# Tuning a minibinder against an isochorismatase-like protein

The target, an isochorismatase-like domain-containing protein from Actinomycetaceae: MANGKTALVVIDMQKAVLEASAHSGEIVANVVALVGKARAEGIPVVWVQHESEGIPRNTPGWQYVDELVPAPEEPLVPKTYADAFAKTELKGVLEGLGAKHFYLCGAMTDACIRSTLFGGVYRGYDVTLVADAHTTANRDEFGYTADQAIAVVNMMAGYTVLPEARTDVTTTASFPNRSAV

The starting design, a 93-residue minibinder: GDDDDGEPARQKRIFIALHQALQEGSQAILEKVRAGELDEEEVEAEFDELYSALVQDPLFQSLSPSDQLLLDMQHQSNKEAAKIELEAAEARR

Structure prediction before any mutation:
């Protein structure tokens, strides 16, 4: 894996978001492992942090979970849309790193993760979803569980090919390899 | 029924109704922006009032935290879209 050609993009691992999500402890542990591996391999870590009127900047729910602490040299990108590219510095940050690919992890699977997966590939990035490092809430009112949402988005990441970019899937254990299958 | 077995269906109806009200309120603000009726401070005030009405509604308070977050995300997106439209309308003057 060529350093400076990729990044690990961590989405919204914030207290309010994970409190609302299933499997939070397991997913936090997996993202901690990914960040540790990325740092050890010289892969830049880019942190994305959602803010809104319901998760205002500088409130406890807005803060990243205690287990995940951005290093001073690691970019932190605030966002207000589900797609982490929408009206943010994320594209500029990735361009500055020389990255044409990124690994994706975080929350929520059926919201910011799904939106950023496709947001990245439609902007020409190859995107590798870390299949066991994202989660969401159960959506019984919409007829699906968190596990079903995870499975569907993982399936999508295995089959998405565009003329100039594609998605694929890996796992926390296989990271930074791009194909765990 | 009307017991615990019906709770997901009730949550869905509440979510849909609140989402619909949110979109209608946001659209009304956007139309005022397009008509040149609001400045930036007035747009902020209109959206703050809409959000305050949403979070104070007992139906909203009955939603799961995750559904509350989904509606919050939609509100924020609507507000950002209206601010973009305001800038475009002012540039056309």
């Amino acid at each position: 894996m060529a350093n400076g050609k990729t990044a690990l993009v961590v989405i919204d691992m914030q207290k309010a978001v994970l409190e609302a999500s299933a499997h939070s402890g397991e997913i936090v542990a997996n993202v901690v492992a990914l960040v540790g591996k990325a740092r050890a391999e010289g892969i830049p870590v880019v942190w994305v942090q959602h803010e809104s009127e319901g998760i205002p900047r500088n409130t406890p729910g807005w803060q990243y979970v205690d287990e995940l602490v951005p290093a001073p040299e690691e970019p932190l990108v605030p966002k207000t849309y589900a797609d982490a590219f929408a009206k943010t510095e994320l594209k500029g940050v990735l361009e500055g790193l020389g990255a044409k690919h990124f690994y994706l992890c975080g929350a929520m699977t059926d919201a910011c993760i799904r939106s950023t997966l496709f947001g990245g590939v439609y902007r020409g990035y190859d995107v590798t979803l870390v299949a066991d490092a994202h989660t969401t809430a159960n959506r019984d009112e919409f007829g699906y569980t968190a596990d079903q949402a995870i499975a569907v988005v993982n399936m999508m990441a295995g089959y998405t090919v565009l003329p100039e970019a594609r998605t694929d899937v890996t796992t926390t254990a296989s990271f930074p390899n791009r194909s765990a299958v | 029924g009307d017991d615990d077995d019906g709770e997901p269906a009730r949550q869905k109806r509440i979510f849909i109704a609140l989402h619909q009200a949110l979109q209608e309120g946001s659209q009304a603000i956007l139309e005022k922006v397009r008509a040149g009726e609001l400045d930036e401070e007035e747009v902020e005030a209109e959206f703050d009032e809409l959000y305050s009405a949403l979070v104070q509604d007992p139906l909203f308070q009955s939603l799961s935290p995750s559904d509350q977050l989904l509606l919050d995300m939609q509100h924020q997106s609507n507000k950002e879209a209206a601010k973009i439209e305001l800038e475009a309308a002012e540039a056309r003057r």

The site is built largely from target loops. The binder's helix 4 runs across target residues 52–55, 80–82 and R139, helix 2 meets target E53 and G54, and helix 1 rests on target E141 and F142.

Every structure here, and every verdict on whether binding rises, falls or holds, comes from computation rather than measurement. Each candidate makes one or two swaps in the running best, which is initially the starting design.

## K12R/M73F

Binder K12 lies against target E141, and M73, on helix 4, against target A82 and A111. Following K12R/M73F, the complex shows improved predicted binding, and both swaps carry forward.

R12 keeps the same partner, while F73 moves onto target H50 and M108. A broad ring may fill this partly hydrophobic patch better than methionine, though the paired swaps share the credit.

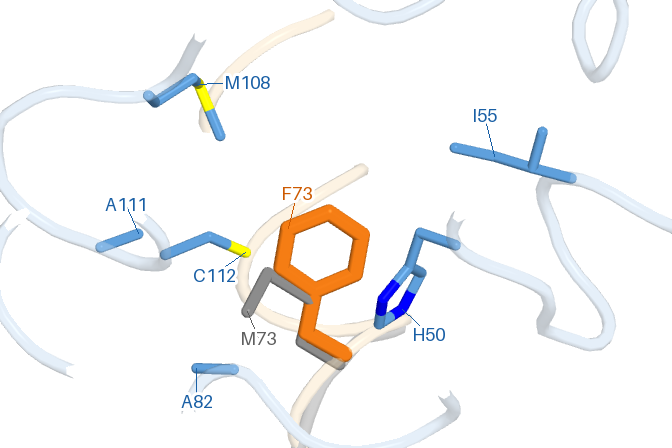
M73F near target H50, A82, M108 and A111, with the old side chain gray, the new one orange and target residues blue. Only one of the repeated predictions is pictured each time, with dashes for its possible hydrogen bonds; only those that persist from model to model count as bonds in the text.

## P8A/Y51Q

Binder P8 touches target D140. Y51, on helix 2, rests on target E53 and hydrogen-bonds to the backbone of target G54. Predicted affinity after P8A/Y51Q stands far below that of the running best.

The model cannot place this binder reliably. Glutamine lacks tyrosine's flat face and reach, a plausible cause, although P8A may contribute.

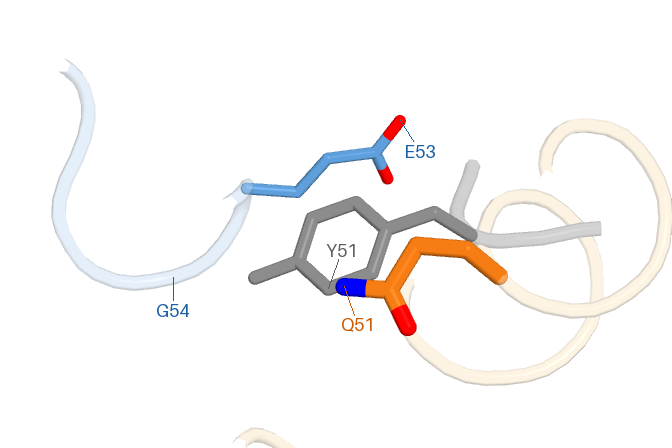
Y51Q beside target E53 and G54.

## L70V/E80K

On helix 4, L70 leans on target R139, and E80 on target T80 and Y81. Where L70V/E80K is made, the binder's computed affinity drops steeply.

No dependable bound structure emerges. Valine is shorter than leucine and less suited to helices, while lysine reverses the charge at position 80, so either could be responsible.

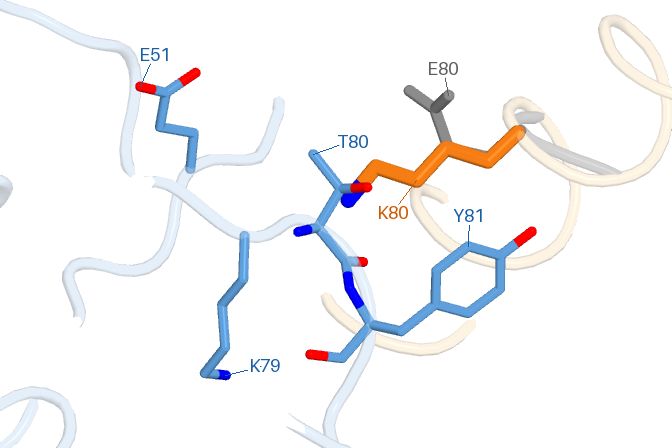
E80K near target T80 and Y81, with the variant overlaid on the earlier design's pose.

## P8F/H75N

P8 sits against target D140, and helix 4's H75 against target E53. Following P8F/H75N, the modelled complex shows severely impaired binding.

The binder's placement is uncertain. Asparagine may cover target E53 less well than a ring does, or phenylalanine may be awkward beside acidic target D140.

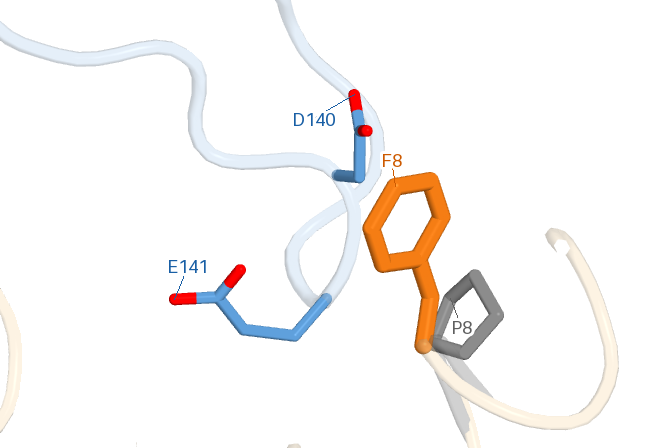
P8F near target D140 and E141, with the variant superimposed on the earlier design's pose.

## L70E

This swap changes only L70, the leucine against target R139. Expected affinity after L70E stands far below that of the running best.

A salt bridge with the arginine might seem attractive, but no convincing complex appears. Arginine also offers a hydrocarbon stem and a flat face, and leucine probably suits those better than a carboxylate that must shed water.

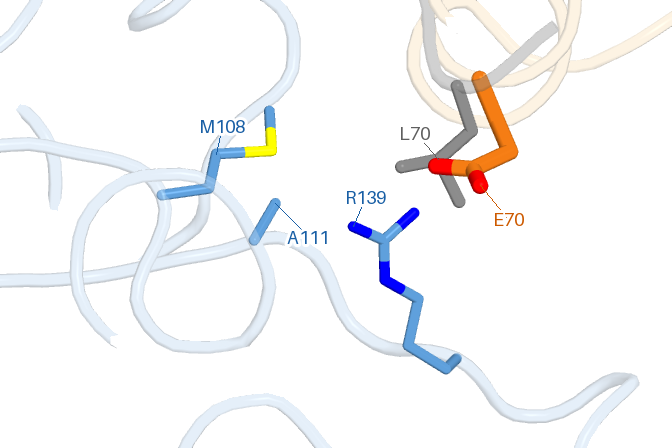
L70E among target M108, A111 and R139.

## L70F

Here L70's contact with target R139 passes to an aromatic side chain. Where L70F is made, predicted affinity slips.

F70 only grazes the arginine. The loss is milder than with glutamate, suggesting that nonpolar character helps but that leucine's shape matters too.

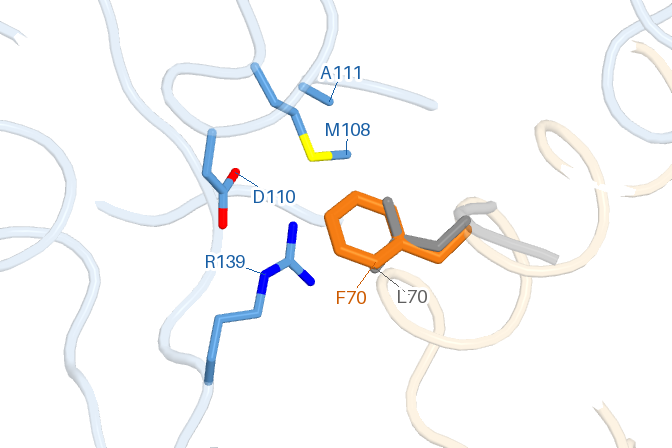
L70F near target M108, D110, A111 and R139.

## S66R/D72E

On helix 4, S66 hydrogen-bonds to target R139. D72 hydrogen-bonds to target S52 and to the backbone of target G54, against which it also sits. Following S66R/D72E, computed binding is badly impaired.

The model finds no trustworthy arrangement. R66 would put a positive charge beside target R139, and glutamate's extra carbon could misalign the bonds that aspartate makes.

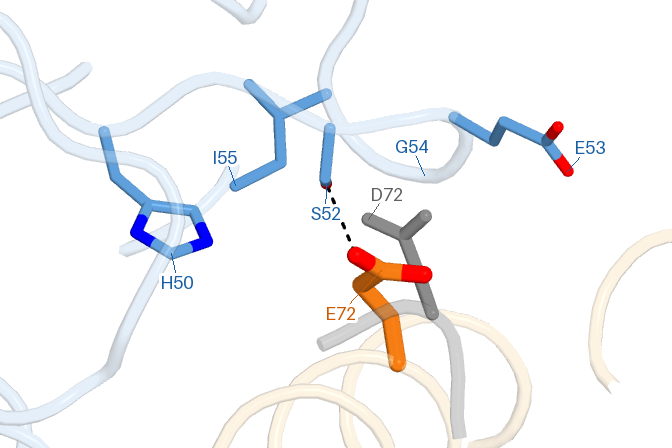
D72E beside target S52, E53, G54 and I55.

## D67E/L70Y

Binder D67 forms a salt bridge with target R139 while lying near the like-charged target E141. L70 rests on that same arginine. Modelled affinity after D67E/L70Y stands far below that of the running best.

No reliable pose results. Both side chains grow, perhaps crowding target R139, and L70F has already hinted that a ring fits poorly here.

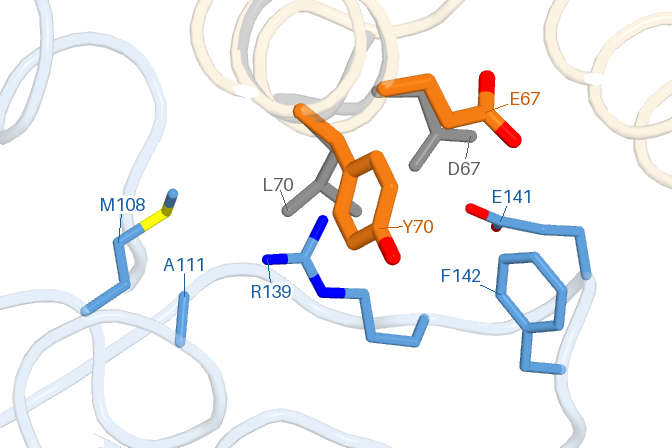
D67E/L70Y near target R139, E141 and F142, with the variant overlaid on the earlier design's pose.

## H75Y/K79Y

Both binder residues engage target E53, H75 by packing and K79 through a salt bridge. Where H75Y/K79Y is made, expected affinity falls sharply.

Y75 still lies against the glutamate, but Y79 finds no lasting partner. Losing the bridge is the likelier cause, especially as the binder's own D48 puts negative charge near target E53.

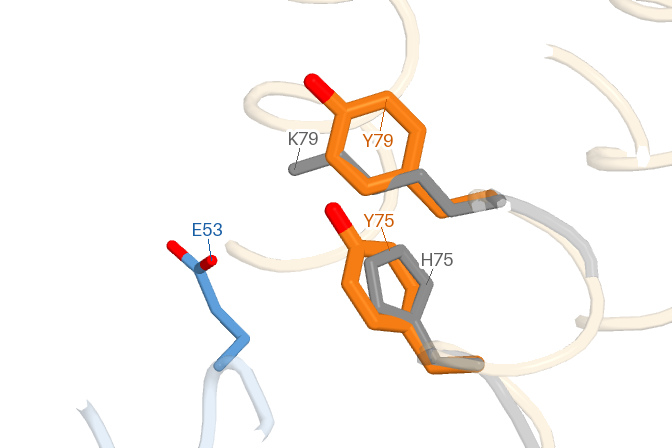
H75Y/K79Y beside target E53.

## D67G

This swap removes the side chain of D67, which pairs with target R139 and sits close to target E141. Following D67G, the complex shows greatly impaired predicted binding.

G67 merely brushes target E141, and the effects spread along helix 4. F73 leaves target H50 and M108 for A82, and Q76 loses its bond to the backbone of target E53, though E80 gains one to target Y81. The salt bridge, perhaps together with a firmer helix, seems worth more than relief from like-charge repulsion.

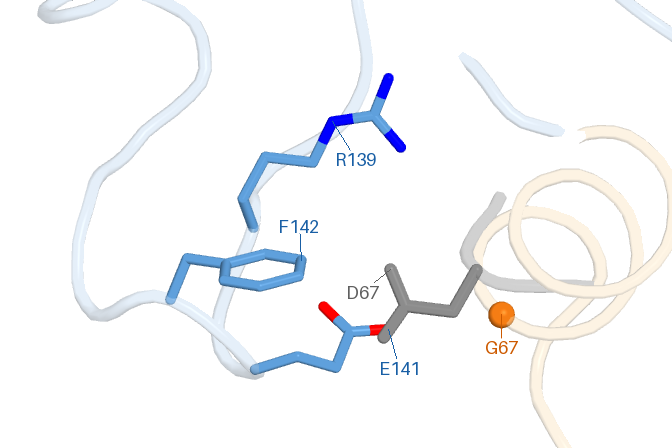
D67G near target R139, E141 and F142.

## F47Q/Q76S

F47, on helix 2, just skims target E53. Q76, on helix 4, lies against target S52 and T80 and hydrogen-bonds to the backbone of target E53. Computed affinity after F47Q/Q76S stands far below that of the running best.

Q47 has no stable contact, and S76 hardly reaches target S52 and T80. Binder Y51 also loses its bond to target G54, as does the backbone of binder A81 to target Y81. Serine is probably too short to bridge the two target stretches, though F47Q may add to the loss.

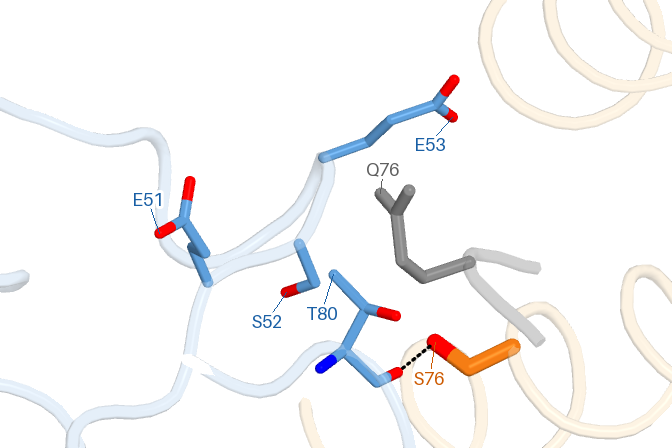
Q76S near target S52, E53 and T80.

## R12H/E80Y

Binder R12 rests on target E141, and E80 on target T80 and Y81. Where R12H/E80Y is made, predicted affinity plunges.

The bound position becomes doubtful. Histidine gives up length and most of the positive charge beside an acidic residue, while tyrosine may be too bulky at position 80.

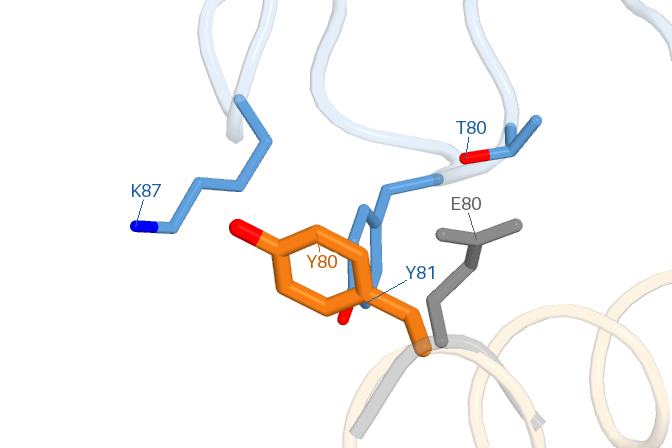
E80Y near target T80, Y81 and K87, with the variant placed on the earlier design's pose.

## Q11R/E80S

Q11, on helix 1, makes only glancing contact with target E141, while E80 sits against target T80 and Y81. Following Q11R/E80S, the modelled complex shows improved binding, and this candidate becomes the running best.

R11 forms a salt bridge with target D140. S80 hydrogen-bonds to target T80 and stays against Y81. Elsewhere, R12 adds target F142, and F73 adds target I55 and C112. A new charge pair and a compact hydroxyl may together seat the binder more snugly.

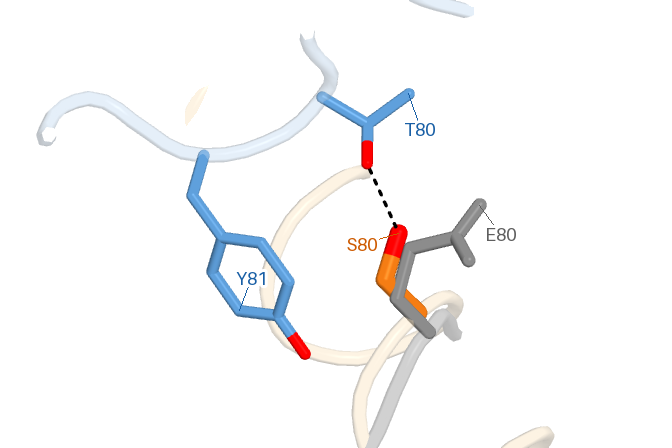
E80S beside target T80 and Y81.

## R12Q/L69F

R12 now touches target E141 and F142. L69, on helix 4, lightly brushes target A16, V17, A20, I55 and M108. Expected affinity after R12Q/L69F stands far below that of the running best.

No credible complex is modelled. The nonpolar space around L69 may be too tight for a ring, or the binder may miss its charge at position 12.

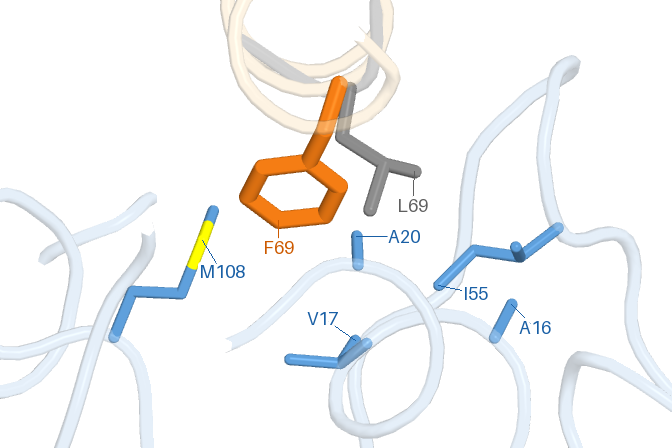
L69F among target A16, V17, A20, I55 and M108, with the variant overlaid on the earlier design's pose.

## S80A

Binder S80 hydrogen-bonds to target T80 and lies against target Y81. Where S80A is made, computed affinity falls a long way.

The model no longer settles on a pose. Only a hydroxyl has gone, so its hydrogen bond probably matters, and smallness alone seems insufficient. The original glutamate may have compensated through its greater reach.

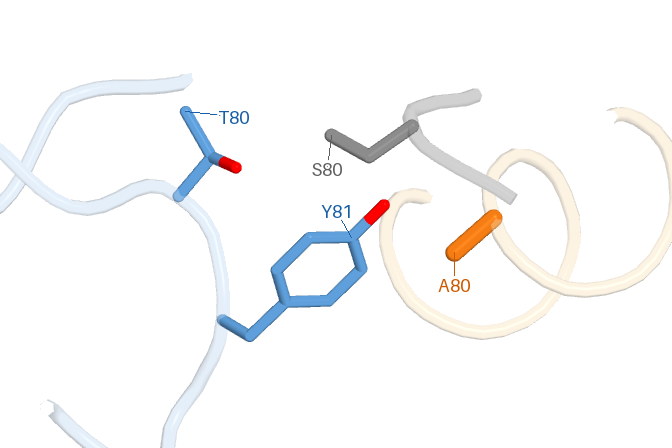
S80A beside target T80 and Y81.

## P8M/F47Y

P8 touches target D140 and E141 in the running best, and F47 grazes target E53. Following P8M/F47Y, the complex shows essentially unchanged predicted binding, and neither swap is kept.

M8 retains target D140, and Y47 remains a marginal contact. Both positions seem peripheral enough to accept these replacements.

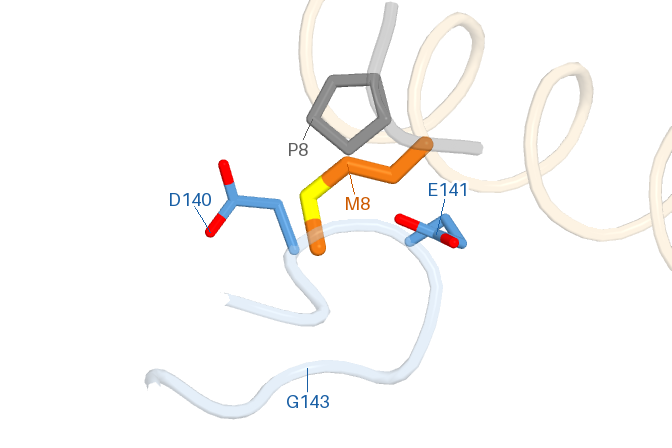
P8M near target D140, E141 and G143.

## I84D

Farther along helix 4, I84 lies against target K87. Modelled affinity after I84D stands above that of the running best, and the swap carries forward.

D84 keeps that contact and hydrogen-bonds to target Y81, which also gains a bond to the backbone of binder S80. A carboxylate plausibly suits this polar corner better than isoleucine, although no salt bridge with the lysine appears.

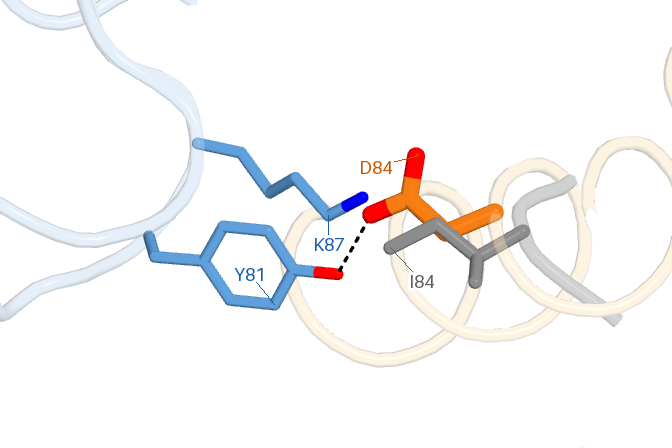
I84D beside target Y81 and K87.

## P8M/S66Y

P8 rests on target D140, and S66 hydrogen-bonds to target R139. Where P8M/S66Y is made, predicted affinity declines, so the running best stays.

M8 touches target D140 and E141. Y66 spreads over target A20, M108, A137 and R139 and hydrogen-bonds to target D110, while binder I16 and L69 also gain packing. However, R11 loses its bridge to target D140, and L70 leaves target R139. The new contacts apparently cost more than they bring. S66Y is the likelier cause, since P8M was tolerated alongside F47Y.

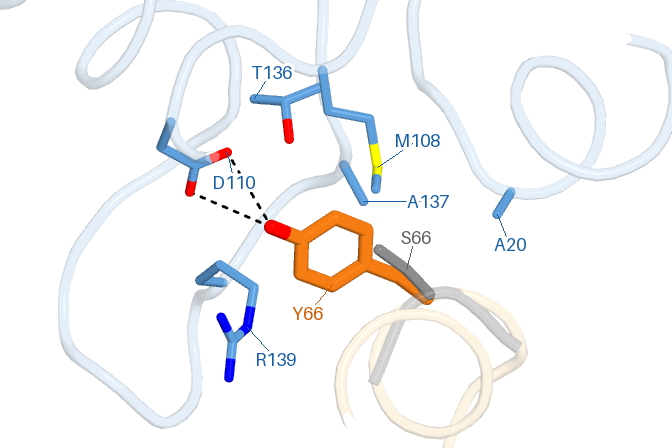
S66Y among target A20, M108, D110, A137 and R139.

## The overall best: Q11R/K12R/M73F/E80S/I84D

This design is predicted to bind far better than the start, and its interface is modelled with confidence.

Its sequence: GDDDDGEPARRRRIFIALHQALQEGSQAILEKVRAGELDEEEVEAEFDELYSALVQDPLFQSLSPSDQLLLDFQHQSNKSAAKDELEAAEARR

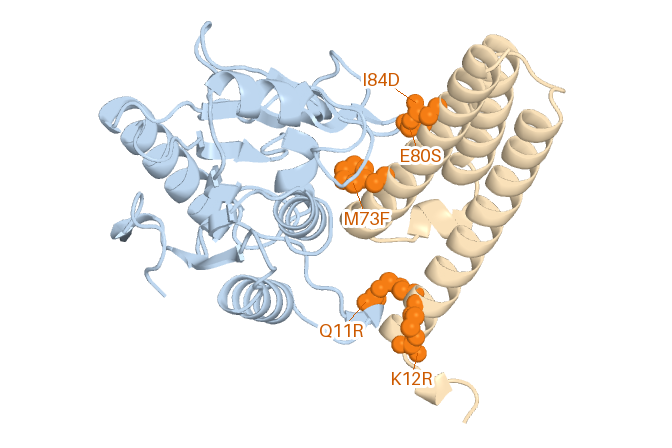
The whole final complex, with the target pale blue, the binder pale orange and side chains that differ from the start as orange spheres.

## What this target wants from a binder

The predictions favor an interface carried by helix 4. Around target R139, they prefer a small polar S66, an acidic D67 and a leucine at 70. F73 supplies a ring for target H50, I55, M108 and C112. Target residues 52–54 are met by a short acid at 72, a ring at 75, a long amide at 76 and a positive charge at 79, supported by Y51 from helix 2. Target T80 and Y81 favor compact hydrogen-bonding partners, serine at 80 and aspartate at 84.

On helix 1, the predictions favor arginines at 11 and 12 facing target D140 and E141, with F15 against target F142. Evidence from single swaps exists only for positions 67, 70, 80 and 84, so the other preferences are more tentative.

The computed results argue against removing the salt bridges to target R139 and E53, putting an acid or a ring at 70, stripping the hydroxyl from S80, or adding bulk that wins new contacts by displacing established ones.